User: A tryptophan on one of the target's helices sits in the middle of this site. The target is a dual specificity protein phosphatase family protein from an unclassified Leptolyngbya, and the design is an 89-residue minibinder.

Target: MAWLLPGLLAFGSLPREGDSQRFHQLGIRSVLTLCAAQEGDIPADMPQQFDWLRVMLPDSRYAARPDATQMARAVCFIHTQVSQKTPVYVHCLAGIERSPAVCIAYLCCHQDLELWEAIHQVKQVRPQVLLTEVQLQAIRQLIP

Starting design: SREERIRRARREISEELYRAQGAGNARRVAELFEKLADTEYSVREFRRKYEILKDFLRSLAATPEERREYERQIRRMERELRRFERRHR

Predicted complex (target, then binder):
Amino acid sequence: MAWLLPGLLAFGSLPREGDSQRFHQLGIRSVLTLCAAQEGDIPADMPQQFDWLRVMLPDSRYAARPDATQMARAVCFIHTQVSQKTPVYVHCLAGIERSPAVCIAYLCCHQDLELWEAIHQVKQVRPQVLLTEVQLQAIRQLIP
Amino acid sequence: SREERIRRARREISEELYRAQGAGNARRVAELFEKLADTEYSVREFRRKYEILKDFLRSLAATPEERREYERQIRRMERELRRFERRHR
């Protein structure tokens, strides 16, 4: 996992068994899941122990553009948690495409960063991040 | 309105910056940084953008020739930052 806003917003890969306890120890209290249940199981206790939401976004390998409504829901969840000072973990399967894209959208919409700045900040904490043109276009549709 | 024009200009420059960074086009990065000077940033905001682009260009350089070229463009951006700071003190 990588902390994008220290103590408030982290992103990464699919949680593994035992991560609920580790996340509590790290101060995480909410979780946003961007991958489908068929992509992999999250710890079974996670929906009961965290303020948890699933917003499915398509895997970029299938060339599908993320639904603008689902992108907006994901960003809104992050904004709600951060505004309430509730630390949030945002994840997909590998943590290199979908969760970084949502975090970039959040930074642009709610942290007053321009696209190139938000991309830079995300890559500083997770250099493996890869963004597709489809994801960038989805982010642009949300930026005012 | 003026706010809408500024917001549009920043968005367009941001698009071009992202593409120039991906292409490794340091001269274009510096040109785009200079264009940002006219889009009403505070000194703090503009200095932060300089630092980001400077670090990017230094991380991109793989050969001595690239380091020399990228340092030239960093010095160009630094001169723009100092002009900006003088205008907005």
């Amino acid at each position: 996992m990588a902390w994008l806003l220290p103590g408030l917003l982290a992103f990464g890969s699919l949680p593994r068994e035992g991560d609920s306890q580790r996340f509590h120890q790290l101060g995480i209290r909410s979780v946003l899941t961007l991958c489908a249940a068929q992509e992999g199981d999250i710890p079974a206790d996670m929906p009961q122990q965290f303020d948890w939401l699933r917003v499915m976004l398509p895997d970029s390998r299938y060339a599908a553009r993320p639904d603008a409504t689902q992108m907006a829901r994901a960003v809104c969840f992050i904004h709600t948690q951060v505004s309430q000072k509730t630390p949030v973990y945002v994840h997909c399967l590998a943590g290199i495409e979908r969760s970084p894209a949502v975090c970039i959208a959040y930074l642009c919409c709610h942290q007053d960063l321009e696209l190139w700045e938000a991309i830079h900040q995300v890559k500083q904490v997770r250099p493996q991040v890869l963004l597709t043109e489809v994801q960038l276009q989805a982010i642009r549709q949300l930026i005012p | 309105s003026r706010e809408e024009r500024i917001r549009r200009a920043r968005r367009e420059i941001s698009e071009e910056l992202y593409r120039a960074q991906g292409a490794g086009n340091a001269r274009r990065v510096a040109e785009l940084f200079e264009k940002l000077a006219d889009t009403e940033y505070s000194v703090r905001e503009f200095r932060r953008k300089y630092e980001i682009l400077k670090d990017f260009l230094r991380s991109l350089a793989a050969t001595p020739e690239e380091r020399r070229e990228y340092e030239r463009q960093i010095r160009r951006m630094e001169r723009e930052l100092r002009r900006f700071e003088r205008r907005h003190r």

How do they meet?

Advisor: Every structure and outcome here is a computed prediction, with no assay behind it. That tryptophan, the target's Trp116, touches Leu17 on the binder's first helix and Lys49, Ile52 and Leu53 on its third. Nearby, the target offers nonpolar, acidic and basic side chains. Residues I number above 100 belong to the target, the rest to the binder.

User: What happens with glutamate in place of the binder's Gly22?

Advisor: Gly22, on the first helix, has no lasting contact with the target. The mutant is predicted to bind better and becomes the best design so far. Glu22 forms a salt bridge with the target's Lys123, probably exploiting a charge that glycine cannot reach.

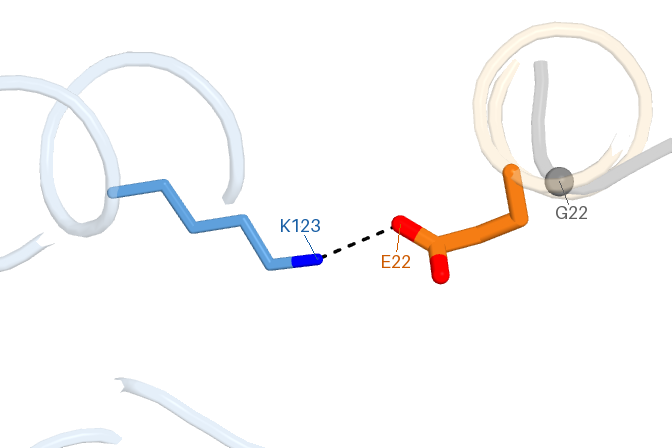
Glutamate in place of Gly22 beside Lys123, with the old residue gray, the new one orange and the target's residues blue. The close-ups each come from a single predicted structure, whose polar contacts are dashed; the text counts only contacts that most of the models share.

User: And methionine in place of Gln21, next door?

Advisor: Gln21 only grazes the target's Trp116 and His120. Predicted affinity is higher, so this mutation is kept too. Met21 rests against both rings, which likely suit its flexible, nonpolar chain. Elsewhere, Tyr18 reaches Trp116, Arg10 replaces Tyr41 as a partner of Glu114, and Lys49 loses its salt bridge to Glu117.

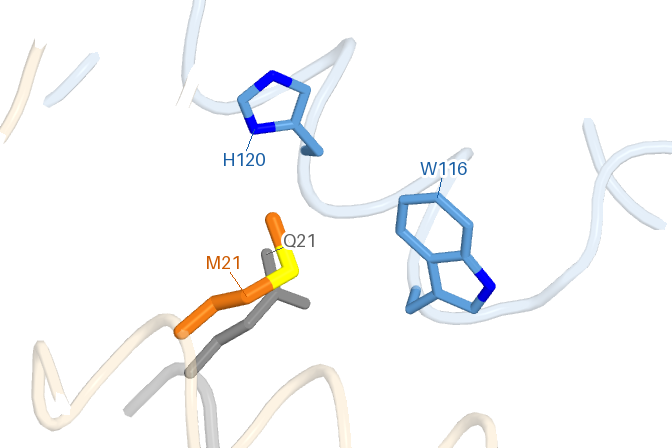
Methionine in place of Gln21, with the target's Trp116 and His120.

User: What about valine in place of Ile52?

Advisor: Ile52 leans on Trp116 from the third helix. Predicted affinity is about the same, and isoleucine stays. Valine still reaches the tryptophan, so the extra carbon seems to matter little.

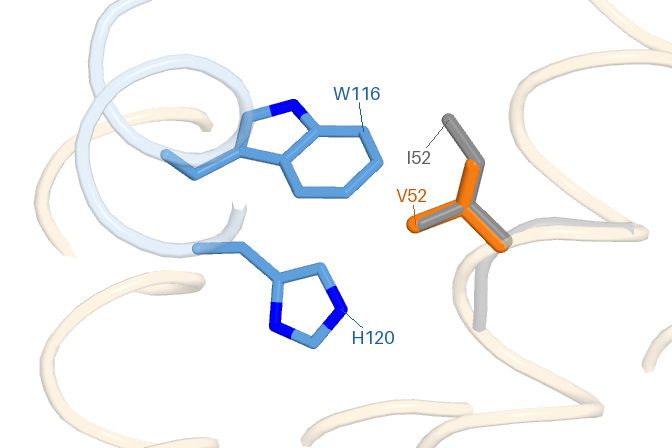
Valine in place of Ile52, near the target's Trp116 and His120.

User: Suppose we put aspartate in place of Tyr18 and glutamine in place of Phe56?

Advisor: Tyr18 lies against Trp116 and Ile119, and Phe56, on the third helix, against His120. This mutant is predicted to bind far worse than the best design so far, and no reliable arrangement of the complex emerges. Trading aromatic rings for polar groups probably strips away nonpolar contact, though neither mutation can be blamed individually.

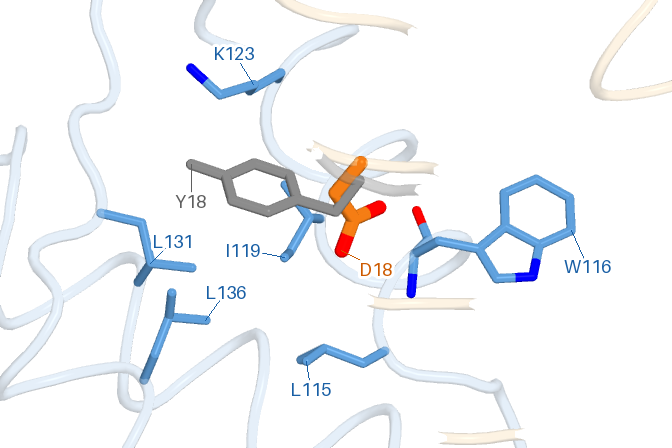
Aspartate in place of Tyr18, laid onto the earlier pose, with target residues including Trp116, Ile119 and Leu136.

User: How does glutamate in place of Lys49 fare?

Advisor: In the best design so far, Lys49 pairs with Glu114 and lies along Trp116 and Glu117. Predicted affinity is much lower, and the binder's placement becomes uncertain. A negative charge between two target glutamates is probably repelled.

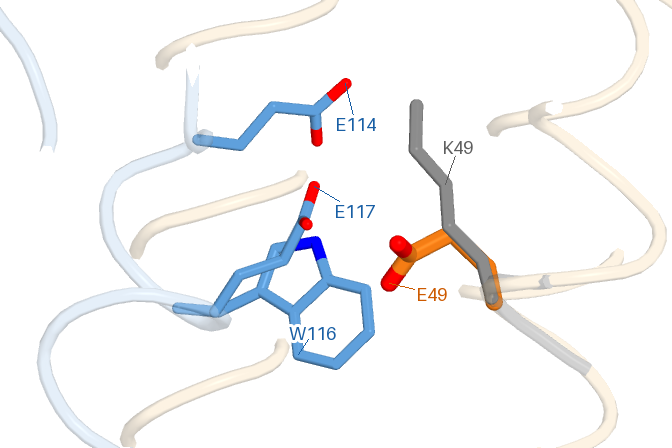
Glutamate in place of Lys49, laid onto the earlier pose, with the target's Glu114, Trp116 and Glu117.

User: What about aspartate in place of Glu15, with tyrosine in place of Arg19?

Advisor: Both sit on the first helix. Glu15 forms a salt bridge with Arg140, while Arg19 forms one with Glu133 but lies near Arg140's like charge. The mutant is predicted to bind better, and both mutations join the best design so far. Asp15 keeps its bridge, and Tyr19 rests on Glu133, hydrogen-bonding to it and to Arg140. Relieving repulsion may help, but the two mutations' contributions cannot be separated.

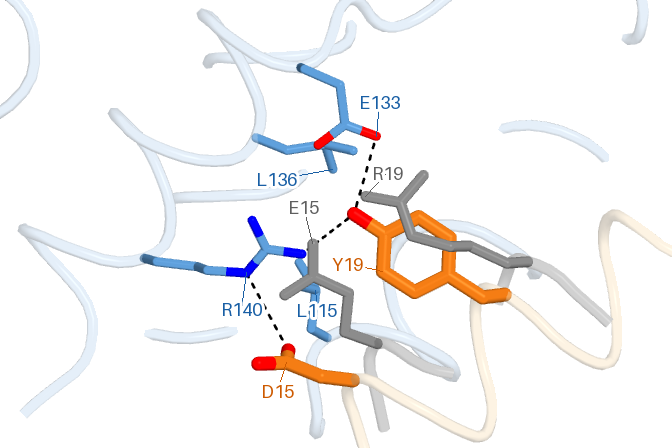
Tyrosine in place of Arg19 and aspartate in place of Glu15, with target residues including Glu133 and Arg140.

User: And leucine in place of Lys49?

Advisor: Lysine here supplies a charge for Glu114 and a chain against Trp116 and Glu117. With leucine, the design is predicted to bind far worse. Leu49 touches only Trp116, and the binder shifts: Arg10 leaves Glu114, Ser14 trades the Leu115 backbone for Trp116, and Tyr18 reaches Leu131. Nonpolar contact alone apparently cannot replace the charge.

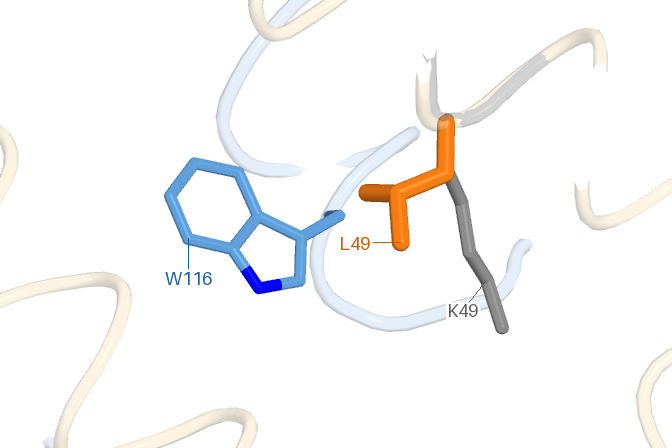
Leucine in place of Lys49 beside the target's Trp116, with the old binder laid onto the new pose.

User: What does phenylalanine in place of Leu36 do?

Advisor: Leu36, on the second helix, just brushes Glu114. Predicted affinity is lower. Phe36 reaches Trp116, but Arg10 no longer lies against Glu114, nor Lys49 against Glu117. The rigid ring may crowd its neighbors.

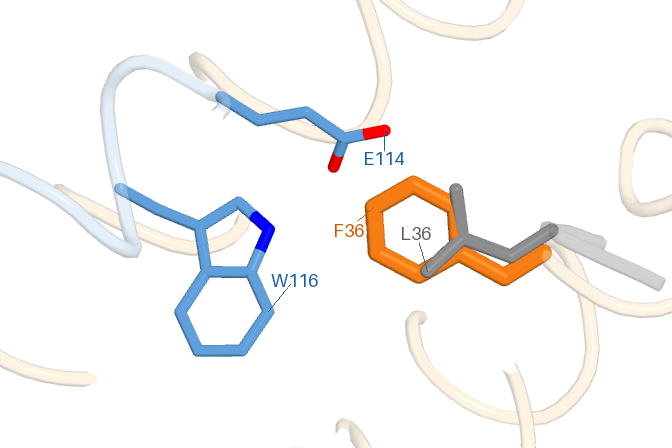
Phenylalanine in place of Leu36, with the target's Glu114 and Trp116.

User: How about valine in place of Ser14?

Advisor: From the first helix, Ser14 hydrogen-bonds to the backbone of the target's Leu115. The mutant is predicted to bind much worse and has no dependable binding geometry. Valine lacks the hydroxyl and is probably too bulky so near the backbone.

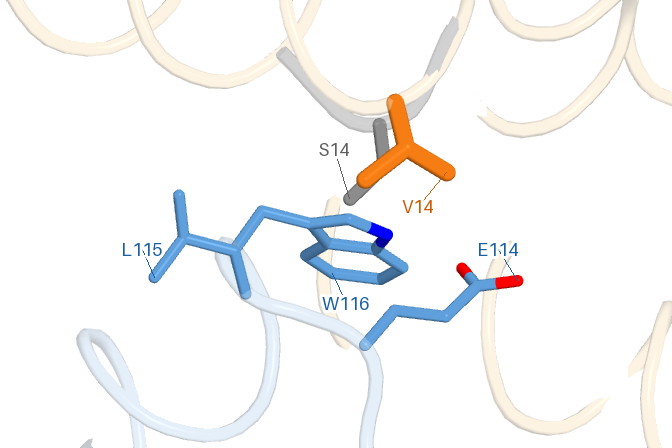
Valine in place of Ser14, with the target's Glu114, Leu115 and Trp116.

User: And arginine in place of Lys49?

Advisor: Lys49 bridges to Glu114 while contacting Trp116 and Glu117. Arginine is predicted to bind worse. It still lies along Trp116 and Glu117, but its salt bridge goes to Glu117 instead. Positive charge alone seems insufficient, and lysine's shape may suit pairing with Glu114.

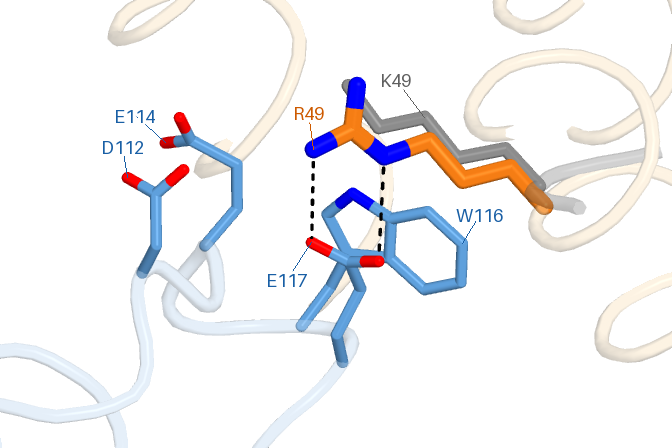
Arginine in place of Lys49, with target residues including Glu114, Trp116 and Glu117.

User: What if methionine in place of Leu17 accompanies glutamate in place of Lys49?

Advisor: Both original residues touch Trp116, and Lys49 also meets Glu114 and Glu117. Predicted affinity is far lower, with no trustworthy model of the complex. Glutamate alone has the same effect, so this says little about methionine, except that it offers no rescue.

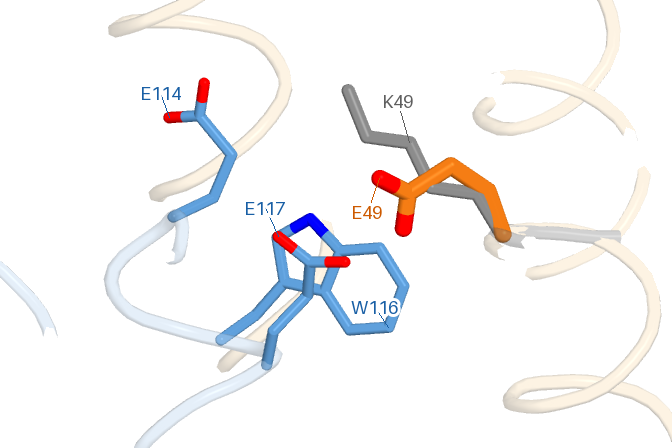
Glutamate in place of Lys49, with the target's Glu114, Trp116 and Glu117.

User: What about phenylalanine in place of Met21, plus isoleucine in place of Leu53?

Advisor: Met21 covers Trp116 and His120, and Leu53 meets Trp116 from the third helix. This mutant is predicted to bind far worse, and its position on the target is unresolved. Stiffer shapes may fit poorly around the tryptophan, but either mutation could be responsible.

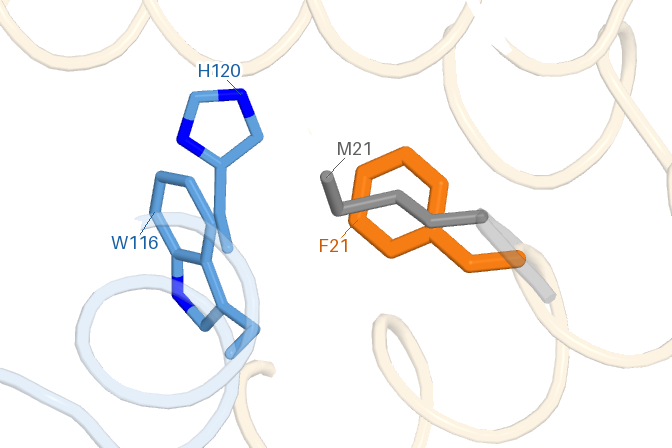
Phenylalanine in place of Met21, with the target's Trp116 and His120.

User: And methionine in place of Leu36, with glutamine in place of Leu60?

Advisor: Leu36 skims Glu114, and Leu60, on the third helix, has no regular target partner. Predicted affinity is essentially unchanged, so neither mutation is adopted. Gln60 also stays clear of the target. Met36 reaches Trp116, while Tyr18 loses that contact and Arg10 stops lying against Glu114, so gains and losses may cancel.

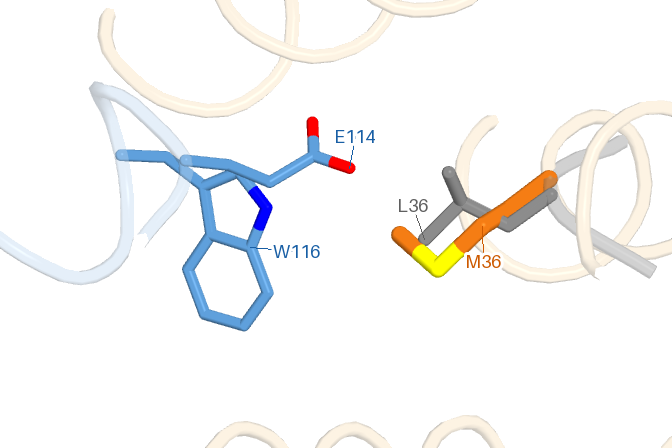
Methionine in place of Leu36, with the target's Glu114 and Trp116.

User: How does leucine in place of Ser14 fare?

Advisor: Serine's contact is its hydrogen bond to the Leu115 backbone. Predicted affinity is much lower with leucine, and no convincing pose appears. As with valine, added bulk and the missing hydroxyl are the likely causes.

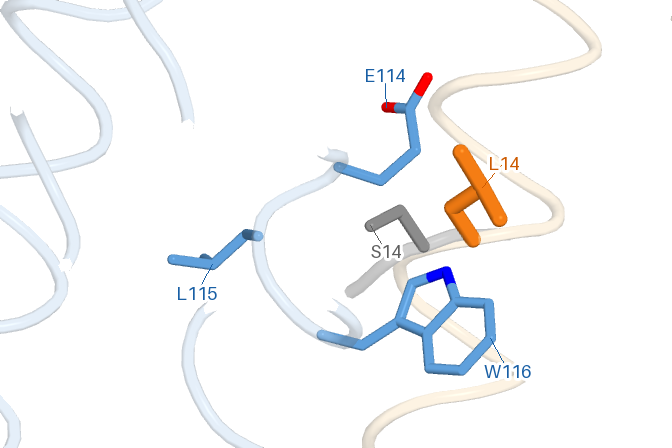
Leucine in place of Ser14, with the target's Glu114, Leu115 and Trp116.

User: What about tryptophan in place of Tyr19?

Advisor: Tyr19 hydrogen-bonds to Glu133 and Arg140 and rests on the former. The mutant is predicted to bind far worse. Trp19 gives up those contacts and settles against Leu136, suggesting that tyrosine's hydroxyl matters more than ring size.

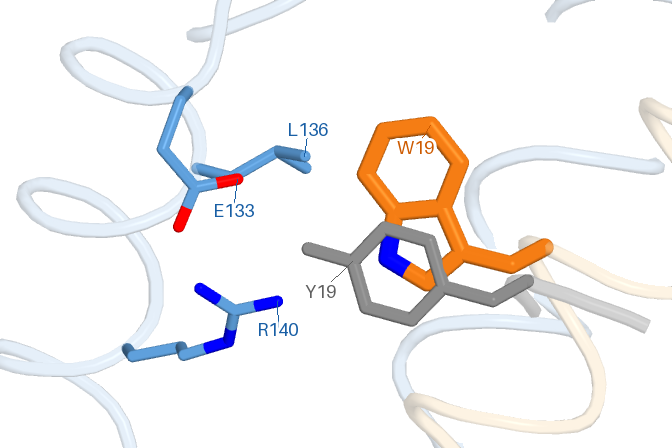
Tryptophan in place of Tyr19, with the target's Glu133, Leu136 and Arg140.

User: And leucine in place of Arg48?

Advisor: Arg48, on the third helix, forms a salt bridge with Glu117. Predicted affinity is far lower. Leu48 makes no persistent target contact, probably leaving that glutamate without a countercharge.

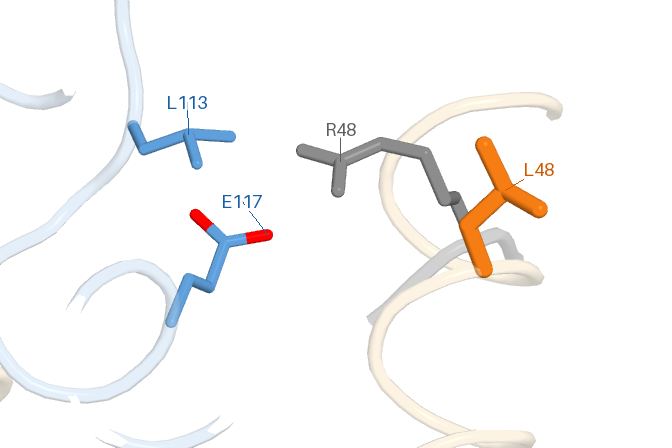
Leucine in place of Arg48, with the target's Leu113 and Glu117.

User: Which design comes out best overall?

Advisor: The one carrying Asp15, Tyr19, Met21 and Glu22. It is predicted to bind far better than the starting design, with a confidently modelled interface.

Final design: SREERIRRARREISDELYYAMEAGNARRVAELFEKLADTEYSVREFRRKYEILKDFLRSLAATPEERREYERQIRRMERELRRFERRHR

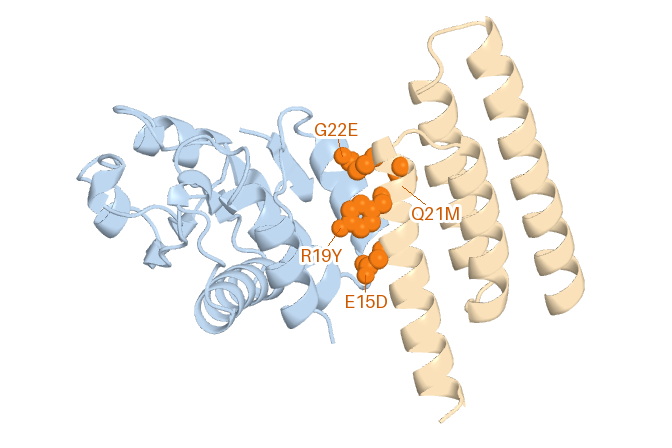
The whole final complex, with the target pale blue, the binder pale orange and side chains that differ from the start as orange spheres.

User: So what does this target want from a binder?

Advisor: The predictions favor nonpolar cover for the target's Trp116 and His120, supplied by the binder's Leu17, Tyr18, Met21, Ile52, Leu53 and Phe56, with Tyr18 extending to Ile119 and Leu136. Valine is tolerated at position 52.

Around that core, they favor matched charges: Arg10 and Lys49 for the target's Glu114, Arg48 for Glu117, Glu22 for Lys123 and an acid at position 15 for Arg140. They also favor a small serine at 14 for the Leu115 backbone, and tyrosine at 19 to link Glu133 and Arg140.

They argue against larger nonpolar residues at 14, tryptophan at 19, phenylalanine at 36, polar replacements at 18 and 56 together, and phenylalanine at 21 combined with isoleucine at 53. Even arginine falls short of lysine at 49, and removing the positive charge at 48 or 49 lowers predicted affinity sharply.